# Editing a minibinder against a BRCT domain-containing protein

The target is a BRCT domain-containing protein.

Target sequence: MEELHFVYINANGRIGVHSIQSISYSENHIQGICKNTDRIKTFRKDRILKQYDSPEQAIQECTSFLPENYSHLTKQSGPKKNTFDVCFTGFKKADKERLVDKANEQGLTVRTSVTQSLQMLCCGYNAGPSKVSAARMKGTIIIDEPGFIHFLETGEIPDE

Starting binder: MSWDELERRLESFIRDFEPRVRREMRRLFREIRRARGRREGERLLRRMINYMDDELDNPAIGIRGRPPTDRELRIARARARLLFYKIRRAIRQ

A model of the two together, with the target as the first chain:
Amino acid sequence: MEELHFVYINANGRIGVHSIQSISYSENHIQGICKNTDRIKTFRKDRILKQYDSPEQAIQECTSFLPENYSHLTKQSGPKKNTFDVCFTGFKKADKERLVDKANEQGLTVRTSVTQSLQMLCCGYNAGPSKVSAARMKGTIIIDEPGFIHFLETGEIPDE
Amino acid sequence: MSWDELERRLESFIRDFEPRVRREMRRLFREIRRARGRREGERLLRRMINYMDDELDNPAIGIRGRPPTDRELRIARARARLLFYKIRRAIRQ
Repeated sequence: MEELHFVYINANGRIGVHSIQSISYSENHIQGICKNTDRIKTFRKDRILKQYDSPEQAIQECTSFLPENYSHLTKQSGPKKNTFDVCFTGFKKADKERLVDKANEQGLTVRTSVTQSLQMLCCGYNAGPSKVSAARMKGTIIIDEPGFIHFLETGEIPDE
Repeated sequence: MSWDELERRLESFIRDFEPRVRREMRRLFREIRRARGRREGERLLRRMINYMDDELDNPAIGIRGRPPTDRELRIARARARLLFYKIRRAIRQ
């Protein structure tokens, strides 16, 4: 049965060693059963820093990898807080203020621009084309007002 | 929001996770629901949040057997954040 031993950096910037078996490959990910825990885990291929012939070699060399050299692979390029960022575009002033109040009441963080860390762009009638284009380029969730209200009330996000 | 409604939201959120993740999330939720006081409840919620953050960093998708897309991860993180906020409010009431 094929085994893989490697040094990996997670989204939080922590570097560690993994040994997996029962490996499944996809375009951008590797999935396998961790030998230490018998838990299935999915790993991004671009976060595998180096593969080794044995877990002992990986452990020995793990400390030579510095997280600051791999900041482009971690969430640390965005806000360090565990926040949920939403931006509203294309609403009349009073409607936007009402939606911002609802977002704040639910503990969301309102932003004025589409940053890399933005999780949701809520679009009204006159949504700005540059904001919508930026959101699509970054893979940001795009939602209309009814969908946003439904999300706040139920926790569900419409398909699409 | 009642604890029964929160439980239904939890079940909807974890539906597509593997059985191990669903069991652990249910266990932590029950412990939070039974917590004797705000401080214990918030400590247990922090454990639940940290557990889910780790799972979303290295996700497994149950019987579907494929890695999630970046969009699916963004959706899961959004749903988790709102759920945890509502649980925190219930603890503090």

Every structure and binding outcome here comes from computation, not from experiment.

Trial 1. The edit I75M changed a binder residue in helix 4 that rested against the target's I141 and I157. It was predicted to impair binding relative to the parent (the best design so far, here the starting binder) and was dropped. The complex could not be modelled reliably. Flexible methionine may suit this hydrophobic patch less well than branched isoleucine.

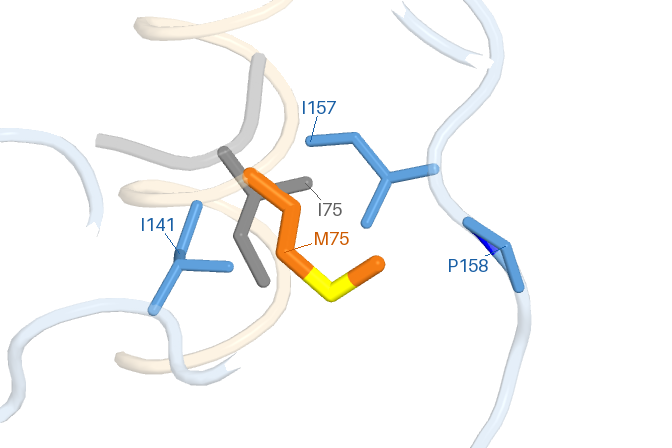
I75M near target I141, I157 and P158, with the old side chain gray, the new one orange and target residues blue. In every panel, a dashed line is a polar contact in that particular model; a bond that most other predictions lack is treated as absent in the text.

Trial 2. R79H replaced a helix 4 arginine that hydrogen-bonded to the backbone of target G155. The binder bearing it fell far short of the parent in the prediction and was discarded. No dependable binding arrangement emerged, perhaps because histidine is too short to reach that backbone.

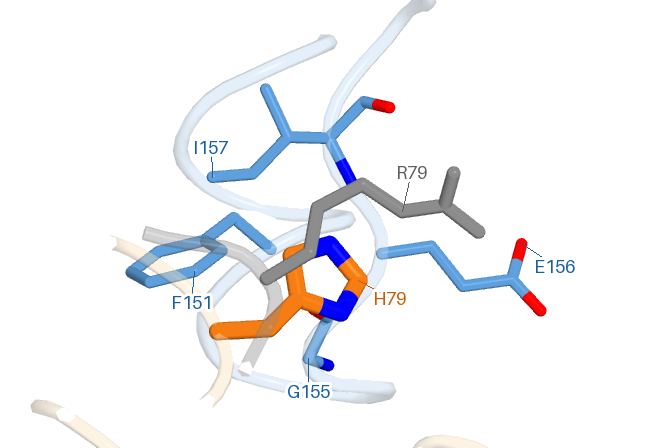
R79H near target F151, G155, E156 and I157.

Trial 3. R20K altered a helix 2 residue lying against target R39, and P67F a loop residue that grazed target T42. The model expected binding to hold, and neither edit was kept. K20 only brushed R39, while F67 spread over target S24 to S26, H29 to Q31, and T42. Covering more of this largely polar surface brought no evident net gain.

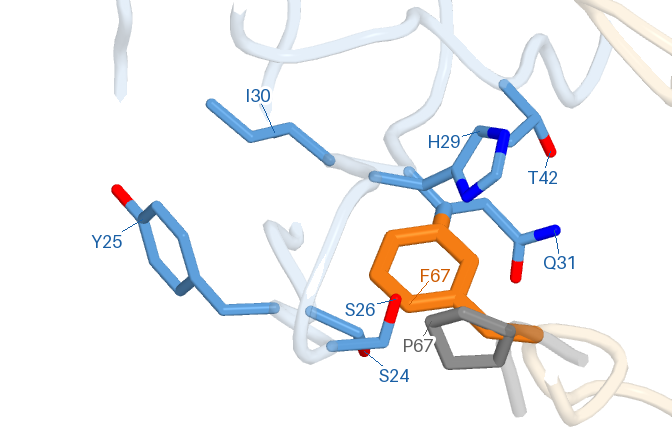
P67F beside target S24 to S26, H29 to Q31, and T42.

Trial 4. L82Y changed a helix 4 leucine that sat against target F151 and L152. With it, the modelled association seemed to improve, and this design became the parent. Y82 retained those neighbors, also reached target F84, L108 and G155, and hydrogen-bonded to Q106 and the L152 backbone. Tyrosine likely suits the pocket because its ring fills the hydrophobic space while its hydroxyl finds polar partners.

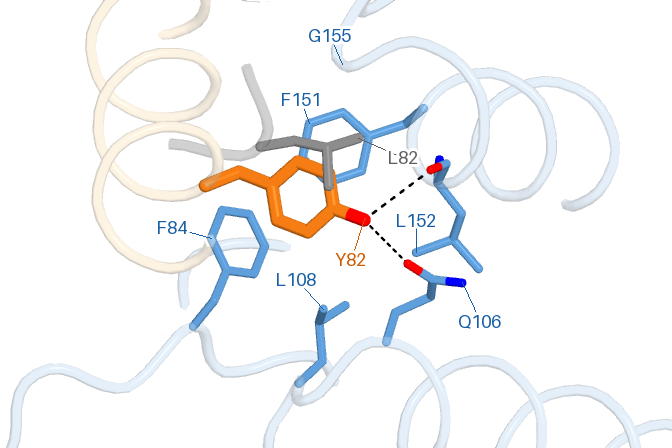
L82Y among target F84, Q106, L108, F151, L152 and G155.

Trial 5. R79L replaced the helix 4 arginine that bonded to the target's G155 backbone and now also lay along E156 and I157. It was predicted to impair binding severely and was dropped. As with histidine, the binder's placement became uncertain, suggesting that this site needs arginine's reach and hydrogen-bonding tip.

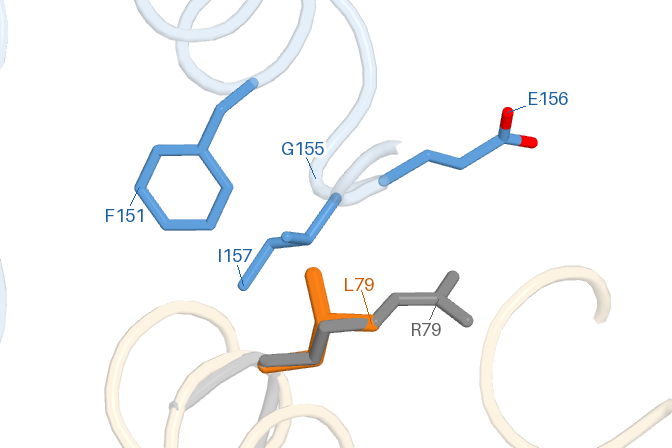
R79L near target F151, G155, E156 and I157, with the variant overlaid on the parent's pose.

Trial 6. D57E lengthened a helix 3 residue that had a salt bridge to target R47 and a backbone hydrogen bond to Y8, while I75F enlarged the helix 4 residue touching target I157. The binder bearing both underperformed the parent computationally and was set aside. E57 kept the salt bridge and met A11 but lost the Y8 bond, and F75 touched I141 and I157. A poor fit at 75 would echo I75M, though either edit could be responsible.

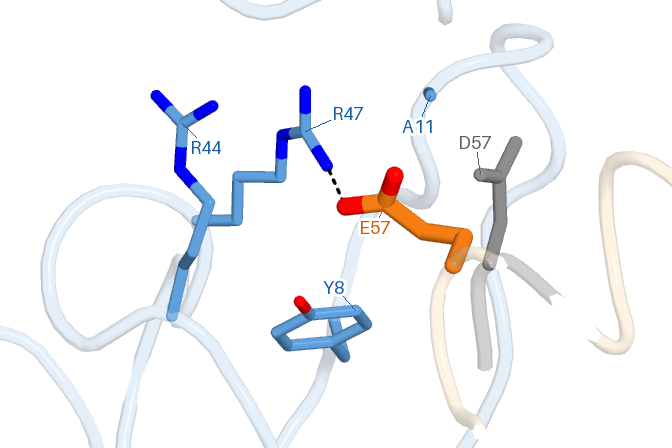
D57E near target Y8, A11, R44 and R47.

Trial 7. R9H changed a helix 1 residue that hydrogen-bonded to the backbone of target L152 and E153 and leaned on T154. The model expected binding to hold, so the parent stayed. H9 preserved the E153 and T154 contacts, suggesting that the L152 bond was dispensable.

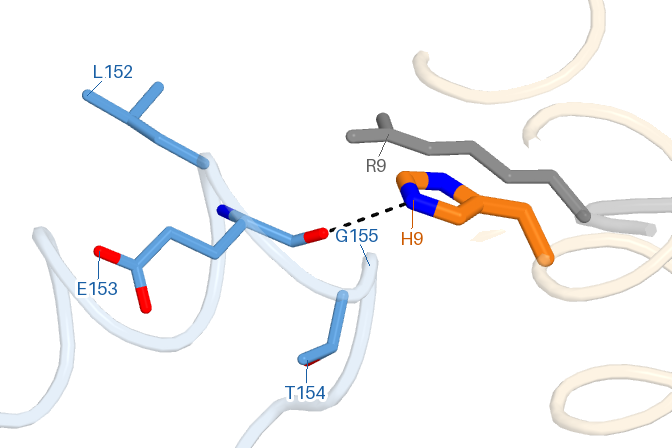
R9H beside target L152, E153, T154 and G155.

Trial 8. D53E extended a helix 3 residue that formed a salt bridge with target K75. The predicted association seemed unchanged, and the edit was not kept. E53 instead hydrogen-bonded to target N12, which binder D54 released, so the polar contacts may simply have been reshuffled.

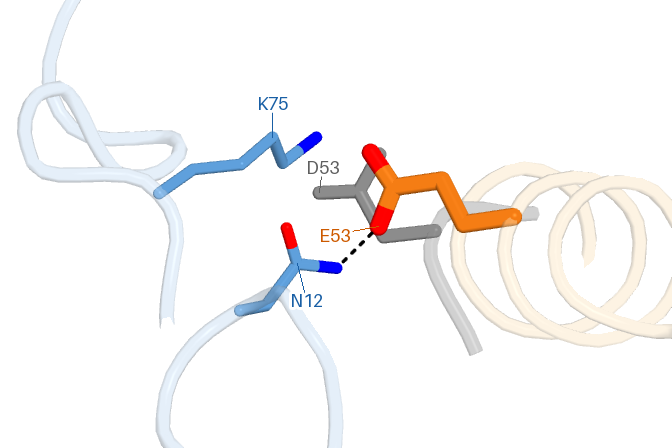
D53E near target N12 and K75.

Trial 9. L73I and Y82V both fell in helix 4, where L73 rested on target H29 and Y82 filled the pocket by target F151 and L152. The pair was predicted to impair binding sharply and was discarded. No reliable complex emerged. Valine lacks tyrosine's reach and hydroxyl, a plausible cause, but L73I may have contributed.

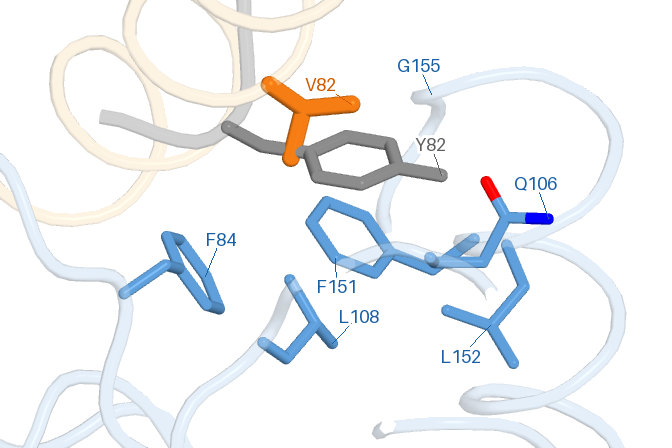
Y82V among target F84, Q106, L108, F151, L152 and G155.

Trial 10. R20V removed a helix 2 positive charge beside the target's positive R39, and R71H replaced a helix 4 residue salt-bridged to target E160. The binder bearing them performed like the parent in the model, and neither was retained. V20 still touched R39, while H71 only skimmed E160. Relieved repulsion may have offset the lost salt bridge, or both may matter little.

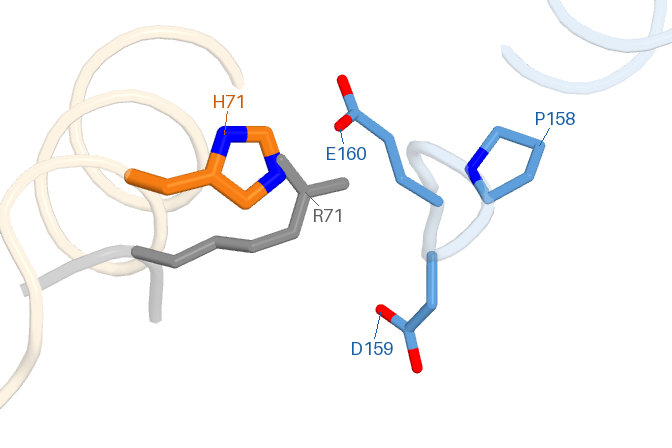
R71H near target P158, D159 and E160.

Trial 11. D57Y replaced the helix 3 partner of target Y8 and R47. D70A replaced a helix 4 residue that hydrogen-bonded to target H29, touched N28 and sat near the similarly charged E27. The model expected binding to hold, and the parent stayed. Neither new residue engaged the target consistently, so these aspartates appeared to offer little net benefit.

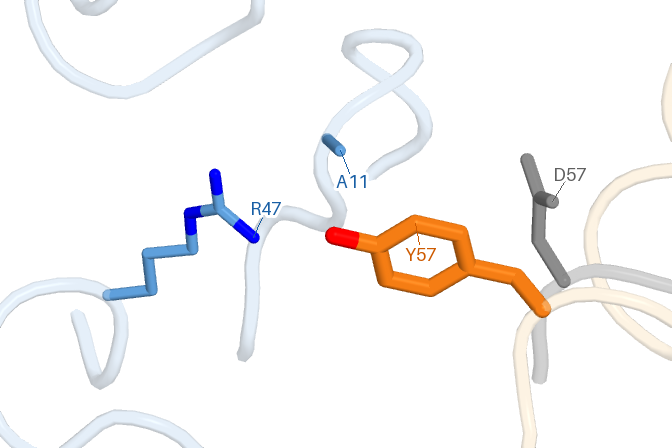
D57Y near target A11 and R47.

Trial 12. R9Q revisited the helix 1 arginine contacting target L152, E153 and T154. With it, the computed association seemed to hold, and it was not adopted. Like histidine, glutamine kept the E153 backbone bond and the T154 contact, implying that a neutral hydrogen-bond donor suffices here.

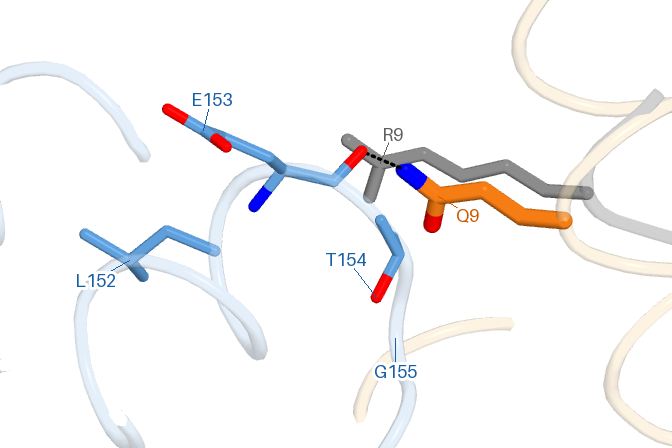
R9Q beside target L152, E153, T154 and G155.

Trial 13. P59A changed a loop proline that lightly touched target I40, K41 and T42. R77D reversed the charge of a helix 4 residue with no consistent partner. Together they were predicted to improve binding, and both entered the parent. A59 settled against T42 with a backbone hydrogen bond, D77 grazed target Q119, and binder R74 bonded to the backbone of target K138. A freer loop or less positive charge near the target's lysines might have helped, but the edits were not tested separately.

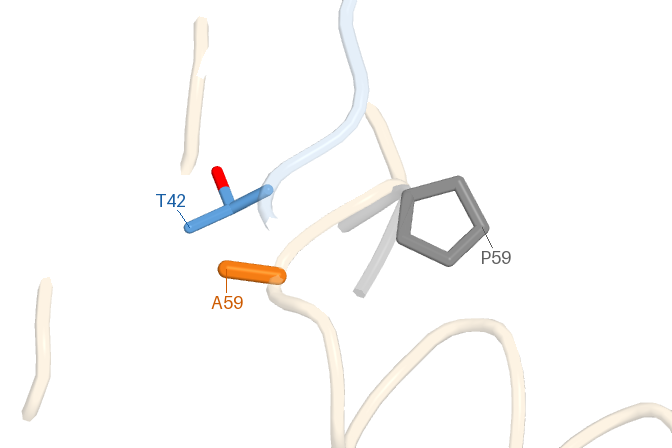
P59A beside target T42, with the old binder overlaid on the new pose.

Trial 14. R9Q, at the helix 1 contact with target E153 and T154, was paired with A78Y, at a helix 4 alanine lying against target F84. The binder bearing both fell far below the parent in the prediction and was dropped. Its position could not be established. Since R9Q alone had been tolerated in the previous parent, the likelier cause was tyrosine crowding a space suited to alanine.

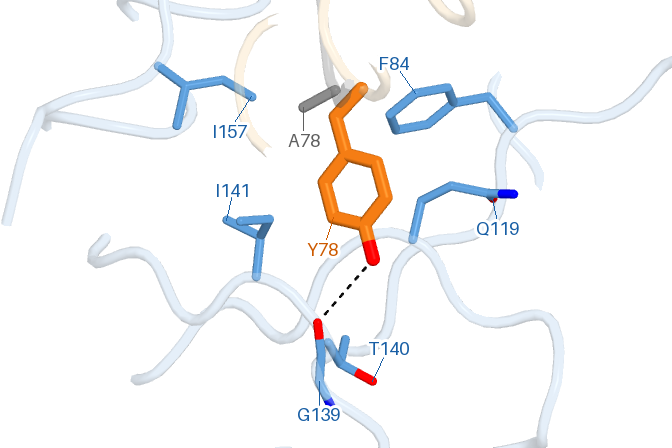
A78Y near target F84, Q119, G139, T140, I141 and I157.

Trial 15. In helix 4, D77T changed the residue grazing target Q119, and Y82F removed the hydroxyl that bonded to target Q106 and the L152 backbone. The model expected binding to fall, and neither edit was kept. T77 had no lasting partner, and F82 stayed in the pocket without those hydrogen bonds. This pointed to a role for the hydroxyl, although D77T may share the blame.

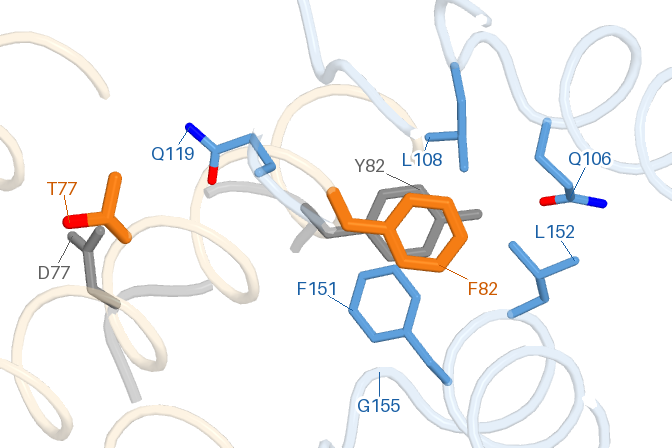
Y82F and D77T near target Q106, L108, Q119, F151, L152 and G155.

Trial 16. D53S altered a helix 3 residue in faint contact with target K75, and I75N made the helix 4 residue against target I157 polar. The modelled association seemed to deteriorate, so the parent stayed. S53 made no regular contact, N75 remained against I157, and binder R74 lost its bond to target K138. An amide probably suits that hydrophobic patch poorly, though its effect was not isolated.

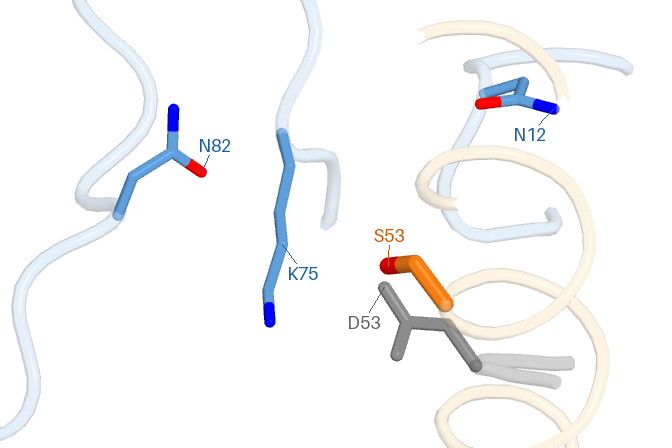
D53S near target N12, K75 and N82.

Trial 17. Y85L replaced a helix 4 tyrosine resting on target Q106 and G107. It was predicted to improve binding and was carried into the parent. L85 made only light contact with target N82, F84, G107 and L108, while binder R89 gained a hydrogen bond to the target's E105 backbone and binder D70 met target S26. The smaller side chain may have let the helix seat better, as its own contacts hardly explain the gain.

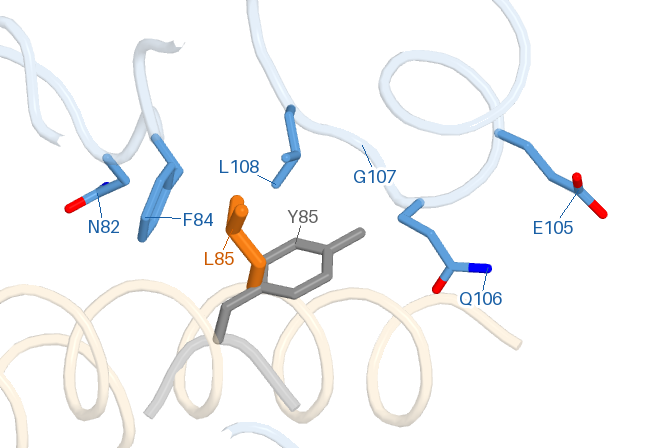
Y85L near target N82, F84 and E105 to L108.

Trial 18. A60G changed a loop residue that touched target I40 and shared a backbone hydrogen bond with it. L85H replaced the helix 4 leucine skimming the target around G107. The binder bearing both badly underperformed the parent in the model and was discarded. It shifted on the target, G60 let go of I40, and H85 touched G107 and bonded to the Q106 backbone. A floppier loop, a polar ring at 85, or both could have unseated it.

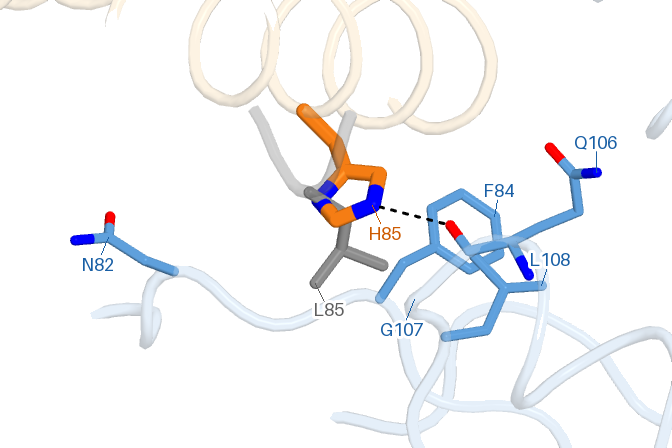
L85H near target N82, F84, Q106, G107 and L108.

The best design came from trial 17 and carried P59A, R77D, L82Y and Y85L. It was predicted to bind far better than the starting binder, with a confidently modelled interface.

Final binder: MSWDELERRLESFIRDFEPRVRREMRRLFREIRRARGRREGERLLRRMINYMDDELDNAAIGIRGRPPTDRELRIADARARYLFLKIRRAIRQ

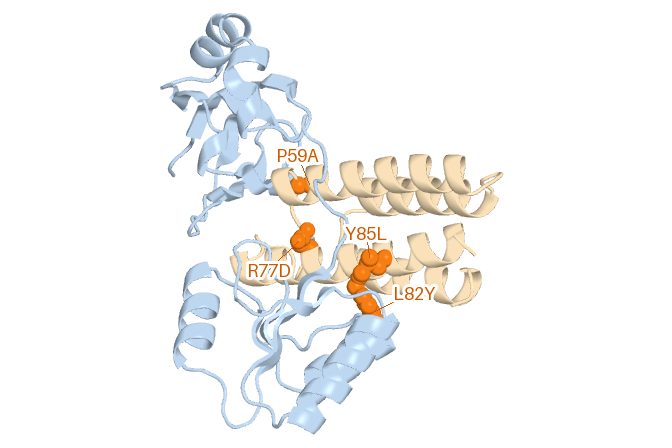
The whole final complex, with the target pale blue, the binder pale orange and side chains that differ from the start as orange spheres.

The predictions favor an interface carried by binder helix 4. They favor tyrosine at 82, with its ring among target F84, L108, F151 and L152 and its hydroxyl within reach of Q106 and the L152 backbone. Nearby, they prefer arginine at 79 for the target's G155 backbone, isoleucine at 75 against I157, a small residue at 78 against F84, and leucine over tyrosine at 85. Alanine at 59 and aspartate at 77 are favored as a pair, and keeping A60 against target I40 looks prudent.

Binder position 9 accepted other hydrogen-bond donors, and changes at 20, 53, 57, 67, 70 and 71 could be made with little predicted effect, mostly in pairs. The predictions argue most clearly against replacing R79 or I75. On the evidence of paired edits, they also discourage adding bulk at 78, stripping the ring or hydroxyl from 82, and combining glycine at 60 with histidine at 85.